Client: The target is Peptidase inhibitor family I36, from Nonomuraea.

Target sequence: MKRSMVRRAGVVALALTSLMAVGATAQADAQRLSSCLGSFCLYEHDDFAGAEQEFLFTSNGCANVGSTLNNKASSMRNPSAGRMQLYTSANCAGSYGYAAAPRSVDGDLTNNGFDNQATSVRRVTP

Starting minibinder: QRVVVDPRLTRRRQVRALQRRVRRAARRYGRANLRLTFRGAADGPYEFELRAGGRSYSYRLTERAFREMRRFARALAAQ

Consultant: Every structure and binding outcome we discuss is a prediction, with no measurement behind it.

Client: What does the replacement L36H do in the binder's first strand?

Consultant: It is predicted to diminish binding. L36 pairs its backbone with target L56 and rests its side chain against that residue. With histidine, the binder has no reliable placement. A polar ring may be a poor neighbor for the target's leucine.

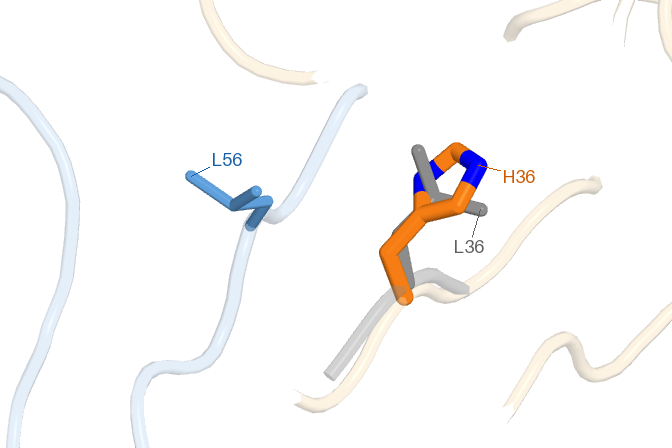
L36H laid onto the earlier design's pose near target L56, with the old side chain gray, the new one orange and target residues blue, as in all close-ups. Throughout, dashed lines are the polar contacts of just the one model drawn; the text follows the consensus of the predictions, so the two can differ.

Client: And P45R, in the second strand?

Consultant: The calculation disfavors it. P45 has no consistent contact with the target, so no lost interaction explains why the arginine variant docks uncertainly. Proline may help shape the binder itself.

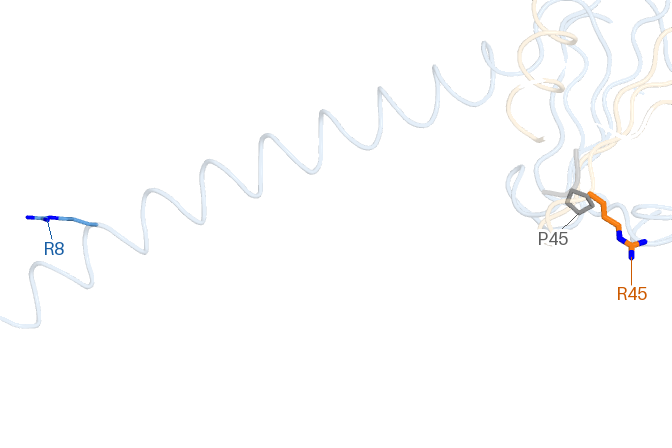
P45R beside target R8.

Client: What about R70G, in the second helix?

Consultant: Predicted affinity decreases. R70 forms salt bridges with target E52 and E54 and lies against the latter, while the glycine variant yields no dependable complex. Glycine removes the whole side chain and tends to loosen helices, and either could matter.

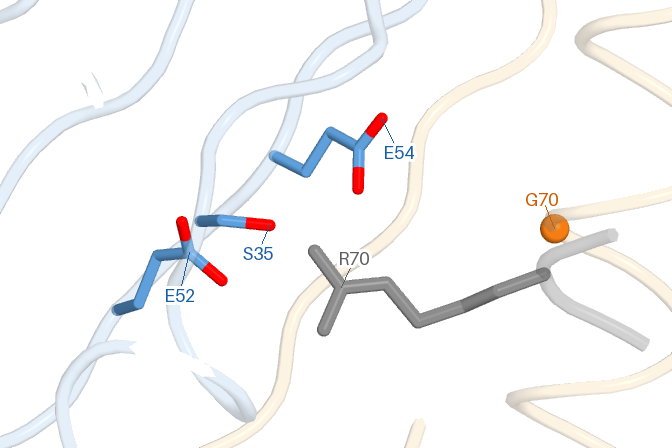
R70G with target S35, E52 and E54.

Client: How does A41P fare in the first strand?

Consultant: It is expected to hurt. A41 sits against target A51, but with proline the binding position becomes unclear. Proline restricts the backbone and lacks an amide hydrogen, which could distort the strand next to where it pairs with the target.

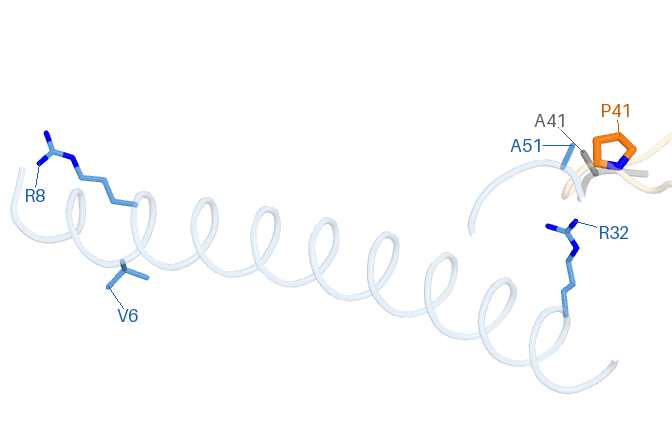
A41P with target V6, R8, R32 and A51.

Client: Suppose A32T in the loop comes together with R70Y.

Consultant: The pair is computed to be unfavorable. The baseline has backbone hydrogen bonds from A32 to target T58 and S59, plus the R70 salt bridges. This variant cannot be placed with confidence. Tyrosine gives up the charge and threonine adds a branch to the loop, but their effects cannot be separated.

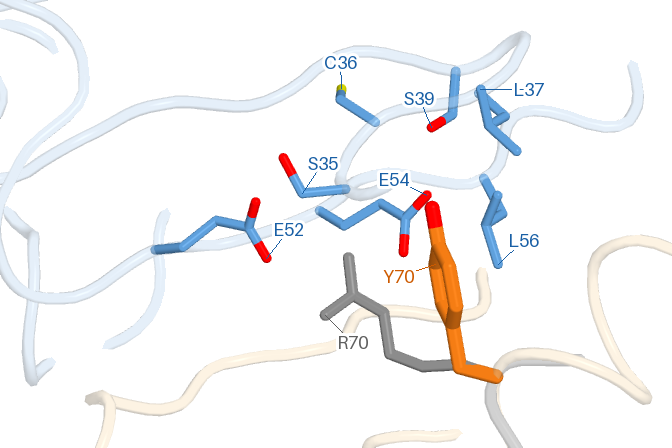
R70Y laid onto the earlier design's pose, near target residues including E52, E54 and L56.

Client: What happens with R31Q, in that same loop?

Consultant: Predicted affinity falls. R31 hydrogen-bonds to target T58 through its backbone. Glutamine could in principle do the same, yet the variant has no trustworthy docking arrangement, and that bond does not explain why.

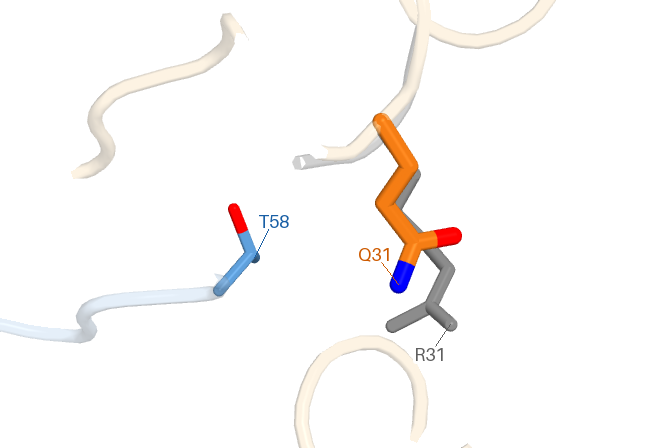
R31Q next to target T58.

Client: And G40S, in the first strand?

Consultant: It is predicted to boost binding greatly, and this variant becomes the baseline. Serine keeps glycine's backbone pairing with target E52. Elsewhere, A32 loses its bond to target T58 and L36 its packing against target L56, so the contacts do not account for the gain. Serine may suit a strand better than flexible glycine, or its hydroxyl may contribute.

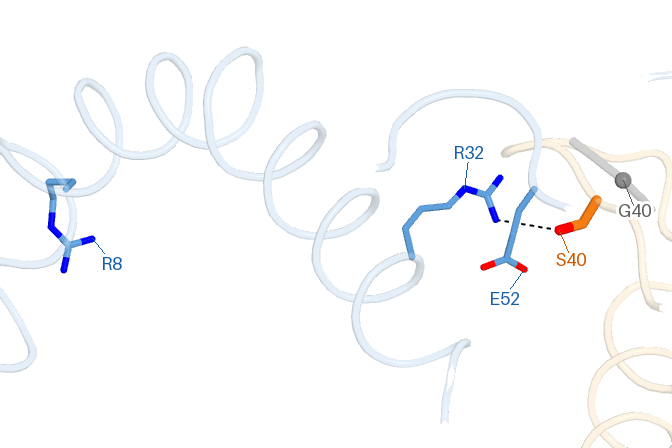
G40S with target R8, R32 and E52.

Client: What does L34A do, just before that strand?

Consultant: The calculation strongly disfavors it. The backbone of L34 hydrogen-bonds to target T58, and with alanine no convincing complex emerges. Leucine's hydrophobic bulk may hold the loop in the shape that bond needs.

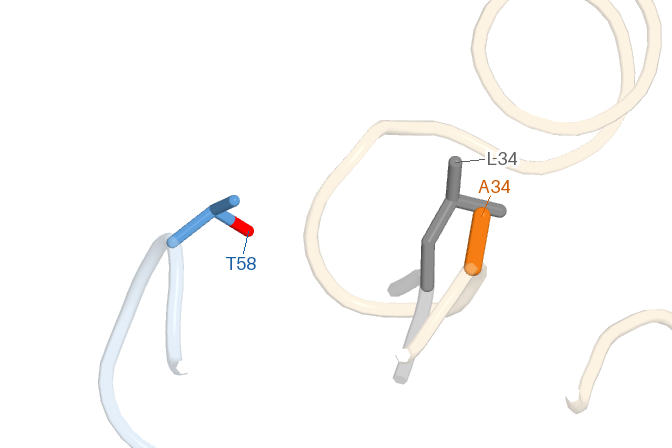
L34A beside target T58.

Client: How about its neighbor, with R35Q?

Consultant: That is expected to hurt. R35 lies against target F57 and G61 and hydrogen-bonds to target S59 and the backbones of N60 and C62. Glutamine keeps only the C62 bond and picks up packing against target A63. Arginine's reach and multiple hydrogen-bond donors seem better suited to this stretch of the target.

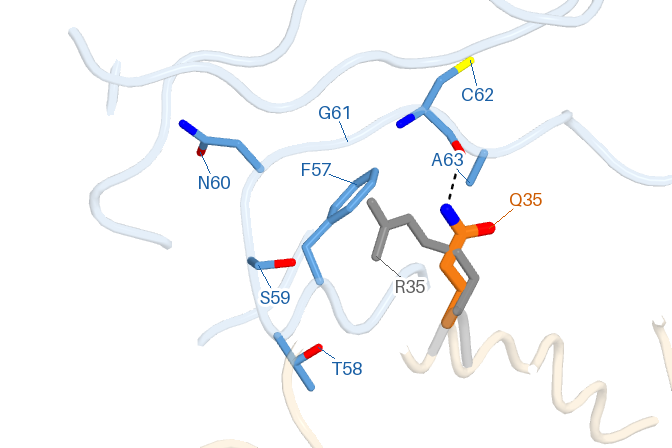
R35Q with the target stretch from F57 to A63.

Client: What if R31I is combined with A73S in the second helix?

Consultant: Together they are predicted to diminish binding. Isoleucine preserves arginine's backbone bond and packing with target T58, and serine only grazes target L56, as alanine does. Binder L36 and A77 gain contact with L56, while R35 loses contact with target F57. That loss may matter, but it cannot be assigned to either replacement.

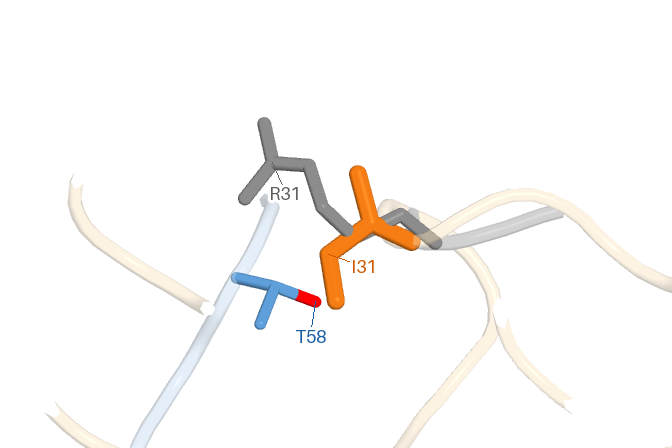
R31I next to target T58.

Client: And L36N with A42V, in the loop after the first strand?

Consultant: Predicted affinity decreases sharply. Asparagine keeps the backbone pairing with target L56 and adds side-chain contact there. Position 42 trades a faint touch on target R32 for one on target G50, and binder R35 loses its bond to target C62. A polar amide against leucine could be costly, though valine may share the blame.

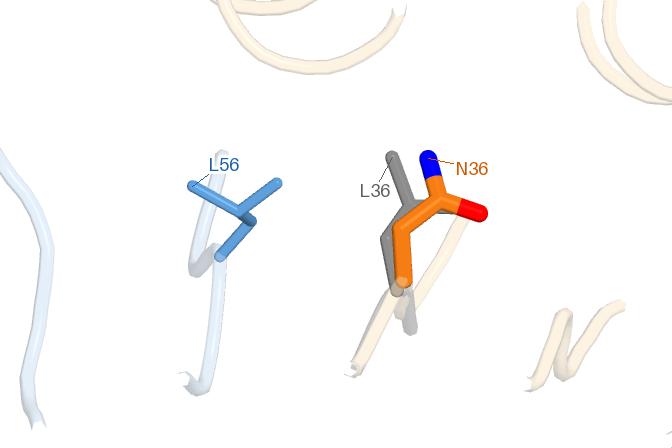
L36N beside target L56.

Client: What comes of L36W plus R70A?

Consultant: The combination is computed to be highly unfavorable. In the baseline, L36 pairs with target L56, while R70 bridges to target E52 and E54 and bonds to the backbone of target S35. The variant's placement is too uncertain to describe. Tryptophan may crowd the strand, and alanine cannot make arginine's polar contacts, but their shares are unknown.

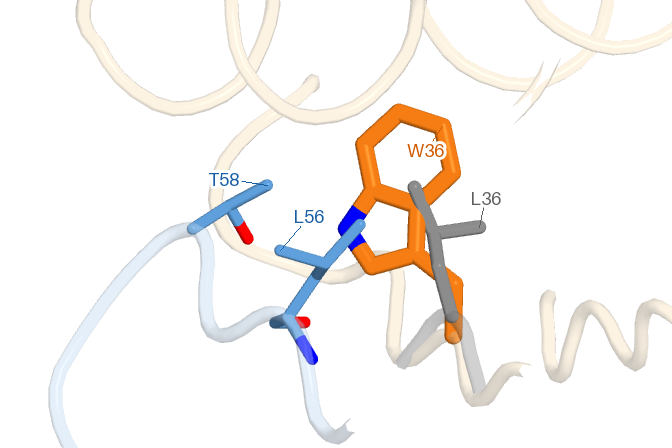
L36W with target L56 and T58.

Client: How does L34Q turn out?

Consultant: It is expected to hurt considerably. Leucine's backbone bond to target T58 gives way to a marginal contact. Since both small alanine and longer, polar glutamine fare badly, I infer that a sizable hydrophobic side chain helps position this backbone.

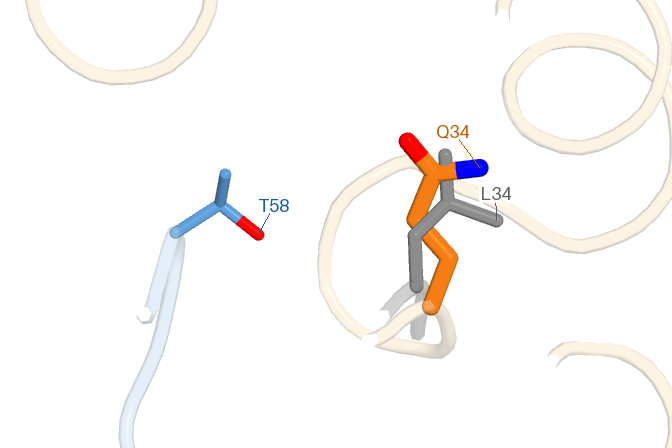
L34Q next to target T58.

Client: What about S40A?

Consultant: Predicted affinity drops steeply. The backbone pairing with target E52 survives, but binder R35 loses contact with target G61, and binder A41 with target A51. With serine well ahead of both glycine and alanine, its hydroxyl seems to matter, although no direct target partner for it is evident.

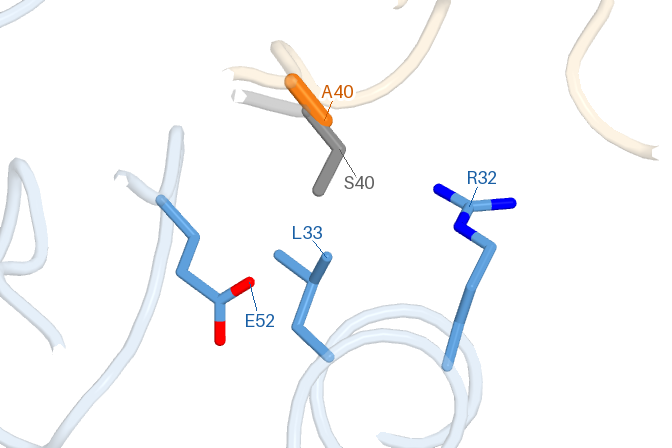
S40A with target R32, L33 and E52.

Client: And A32S together with L36E?

Consultant: The calculation disfavors this pair. Serine retains the backbone bond to target S59, and glutamate keeps the pairing with target L56 while adding side-chain contact. However, binder L34 loses its bond to target T58, and R35 loses target G61 and C62. A charge against leucine might unsettle the region, though neither replacement is isolated here.

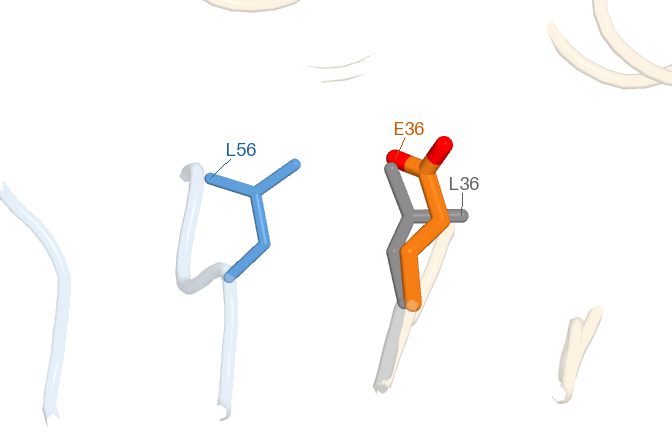
L36E beside target L56.

Client: What does R39F do in the first strand?

Consultant: It is computed to be favorable, so it joins the baseline. Arginine lies against target Q53, whereas phenylalanine reaches target A51, T68 and L69. Binder R35 also gains contact with target A63, while A41 loses target A51. The aromatic ring plausibly covers this largely nonpolar patch better than a charged side chain can.

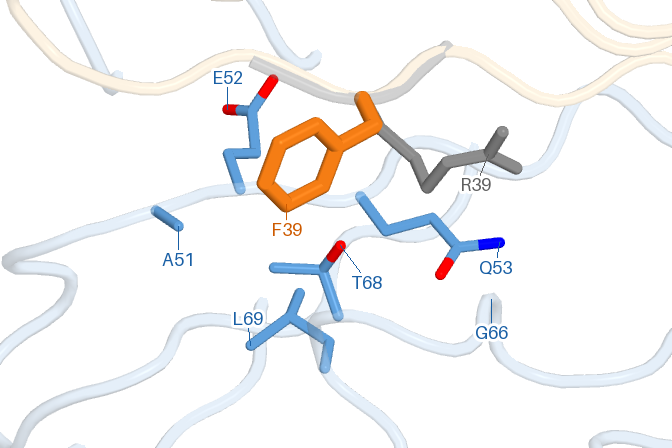
R39F with target residues including A51, Q53, T68 and L69.

Client: How does L36V compare?

Consultant: It is predicted to diminish binding. Valine keeps the backbone pairing with target L56 and adds packing there, while binder R35 loses contact with target A63. Valine is hydrophobic and suits strands, so polarity cannot explain every setback at this position. Leucine's particular length and shape may be what fits.

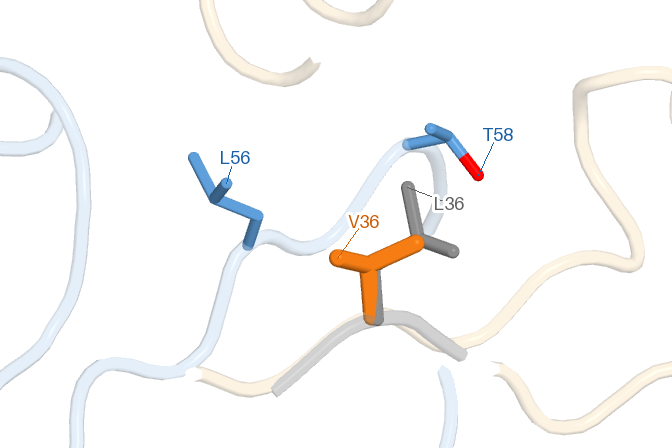
L36V with target L56 and T58.

Client: And A32G with F38L, in the loop and first strand?

Consultant: Predicted affinity increases, and both replacements are carried forward. Glycine keeps the backbone bond to target S59. Leucine retains phenylalanine's pairing with target E54 and packing against L56, and adds packing against E54. Binder L36 and A41 regain contact with target L56 and A51, respectively, while R70 loses both salt bridges. A smaller side chain at 38 or a more pliable loop may let the strand settle, but neither replacement can be credited alone.

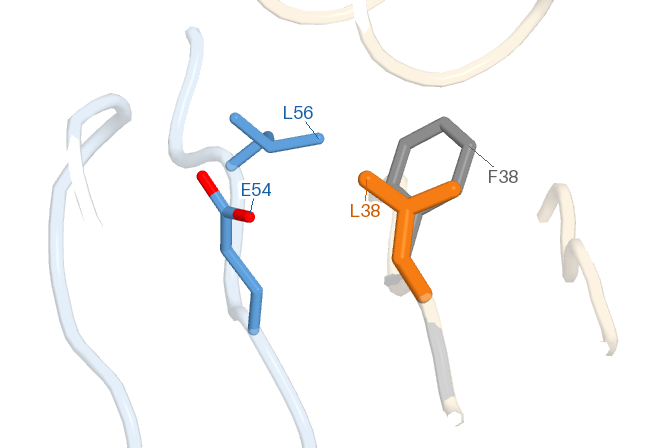
F38L with target E54 and L56.

Client: Which design comes out best overall?

Consultant: The one carrying A32G, F38L, R39F and G40S. The calculation favors it strongly over the starting design, and its interface is predicted with confidence.

Its sequence is: QRVVVDPRLTRRRQVRALQRRVRRAARRYGRGNLRLTLFSAADGPYEFELRAGGRSYSYRLTERAFREMRRFARALAAQ

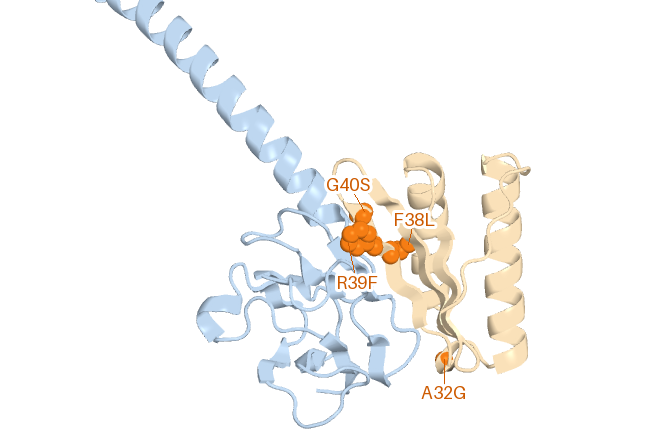
The whole final complex, with the target pale blue, the binder pale orange and the side chains that differ from the start as orange spheres.

Client: What does this target want from a binder?

Consultant: The predictions favor a strand laid alongside the target's own, with binder positions 36, 38 and 40 pairing their backbones with target L56, E54 and E52. They prefer leucine at 36 and serine at 40, while leucine at 38 has support only alongside glycine at 32. An aromatic ring at 39 suits target A51, T68 and L69, and binder T37 and A41 rest against target F55 and A51.

At the strand's start, the predictions favor arginine at 35 for its hydrogen bonds to target S59, N60 and C62. The preceding loop holds target T58 and S59 through its backbone, and does best with arginine at 31 and hydrophobic leucine at 34. From the helix, binder R74 forms a salt bridge with target E54, bonds to target S35 and covers target L37 and L56, with binder A77 also against L56. R70 is worth keeping, although its salt bridges appear dispensable.

The predictions argue against proline at 41, glycine at 70, arginine at 45, and shrinking or polar substitutes at 34. They also discourage replacing R35 or S40, or swapping L36 just to gain a contact, since extra packing against target L56 repeatedly accompanies weaker predicted binding.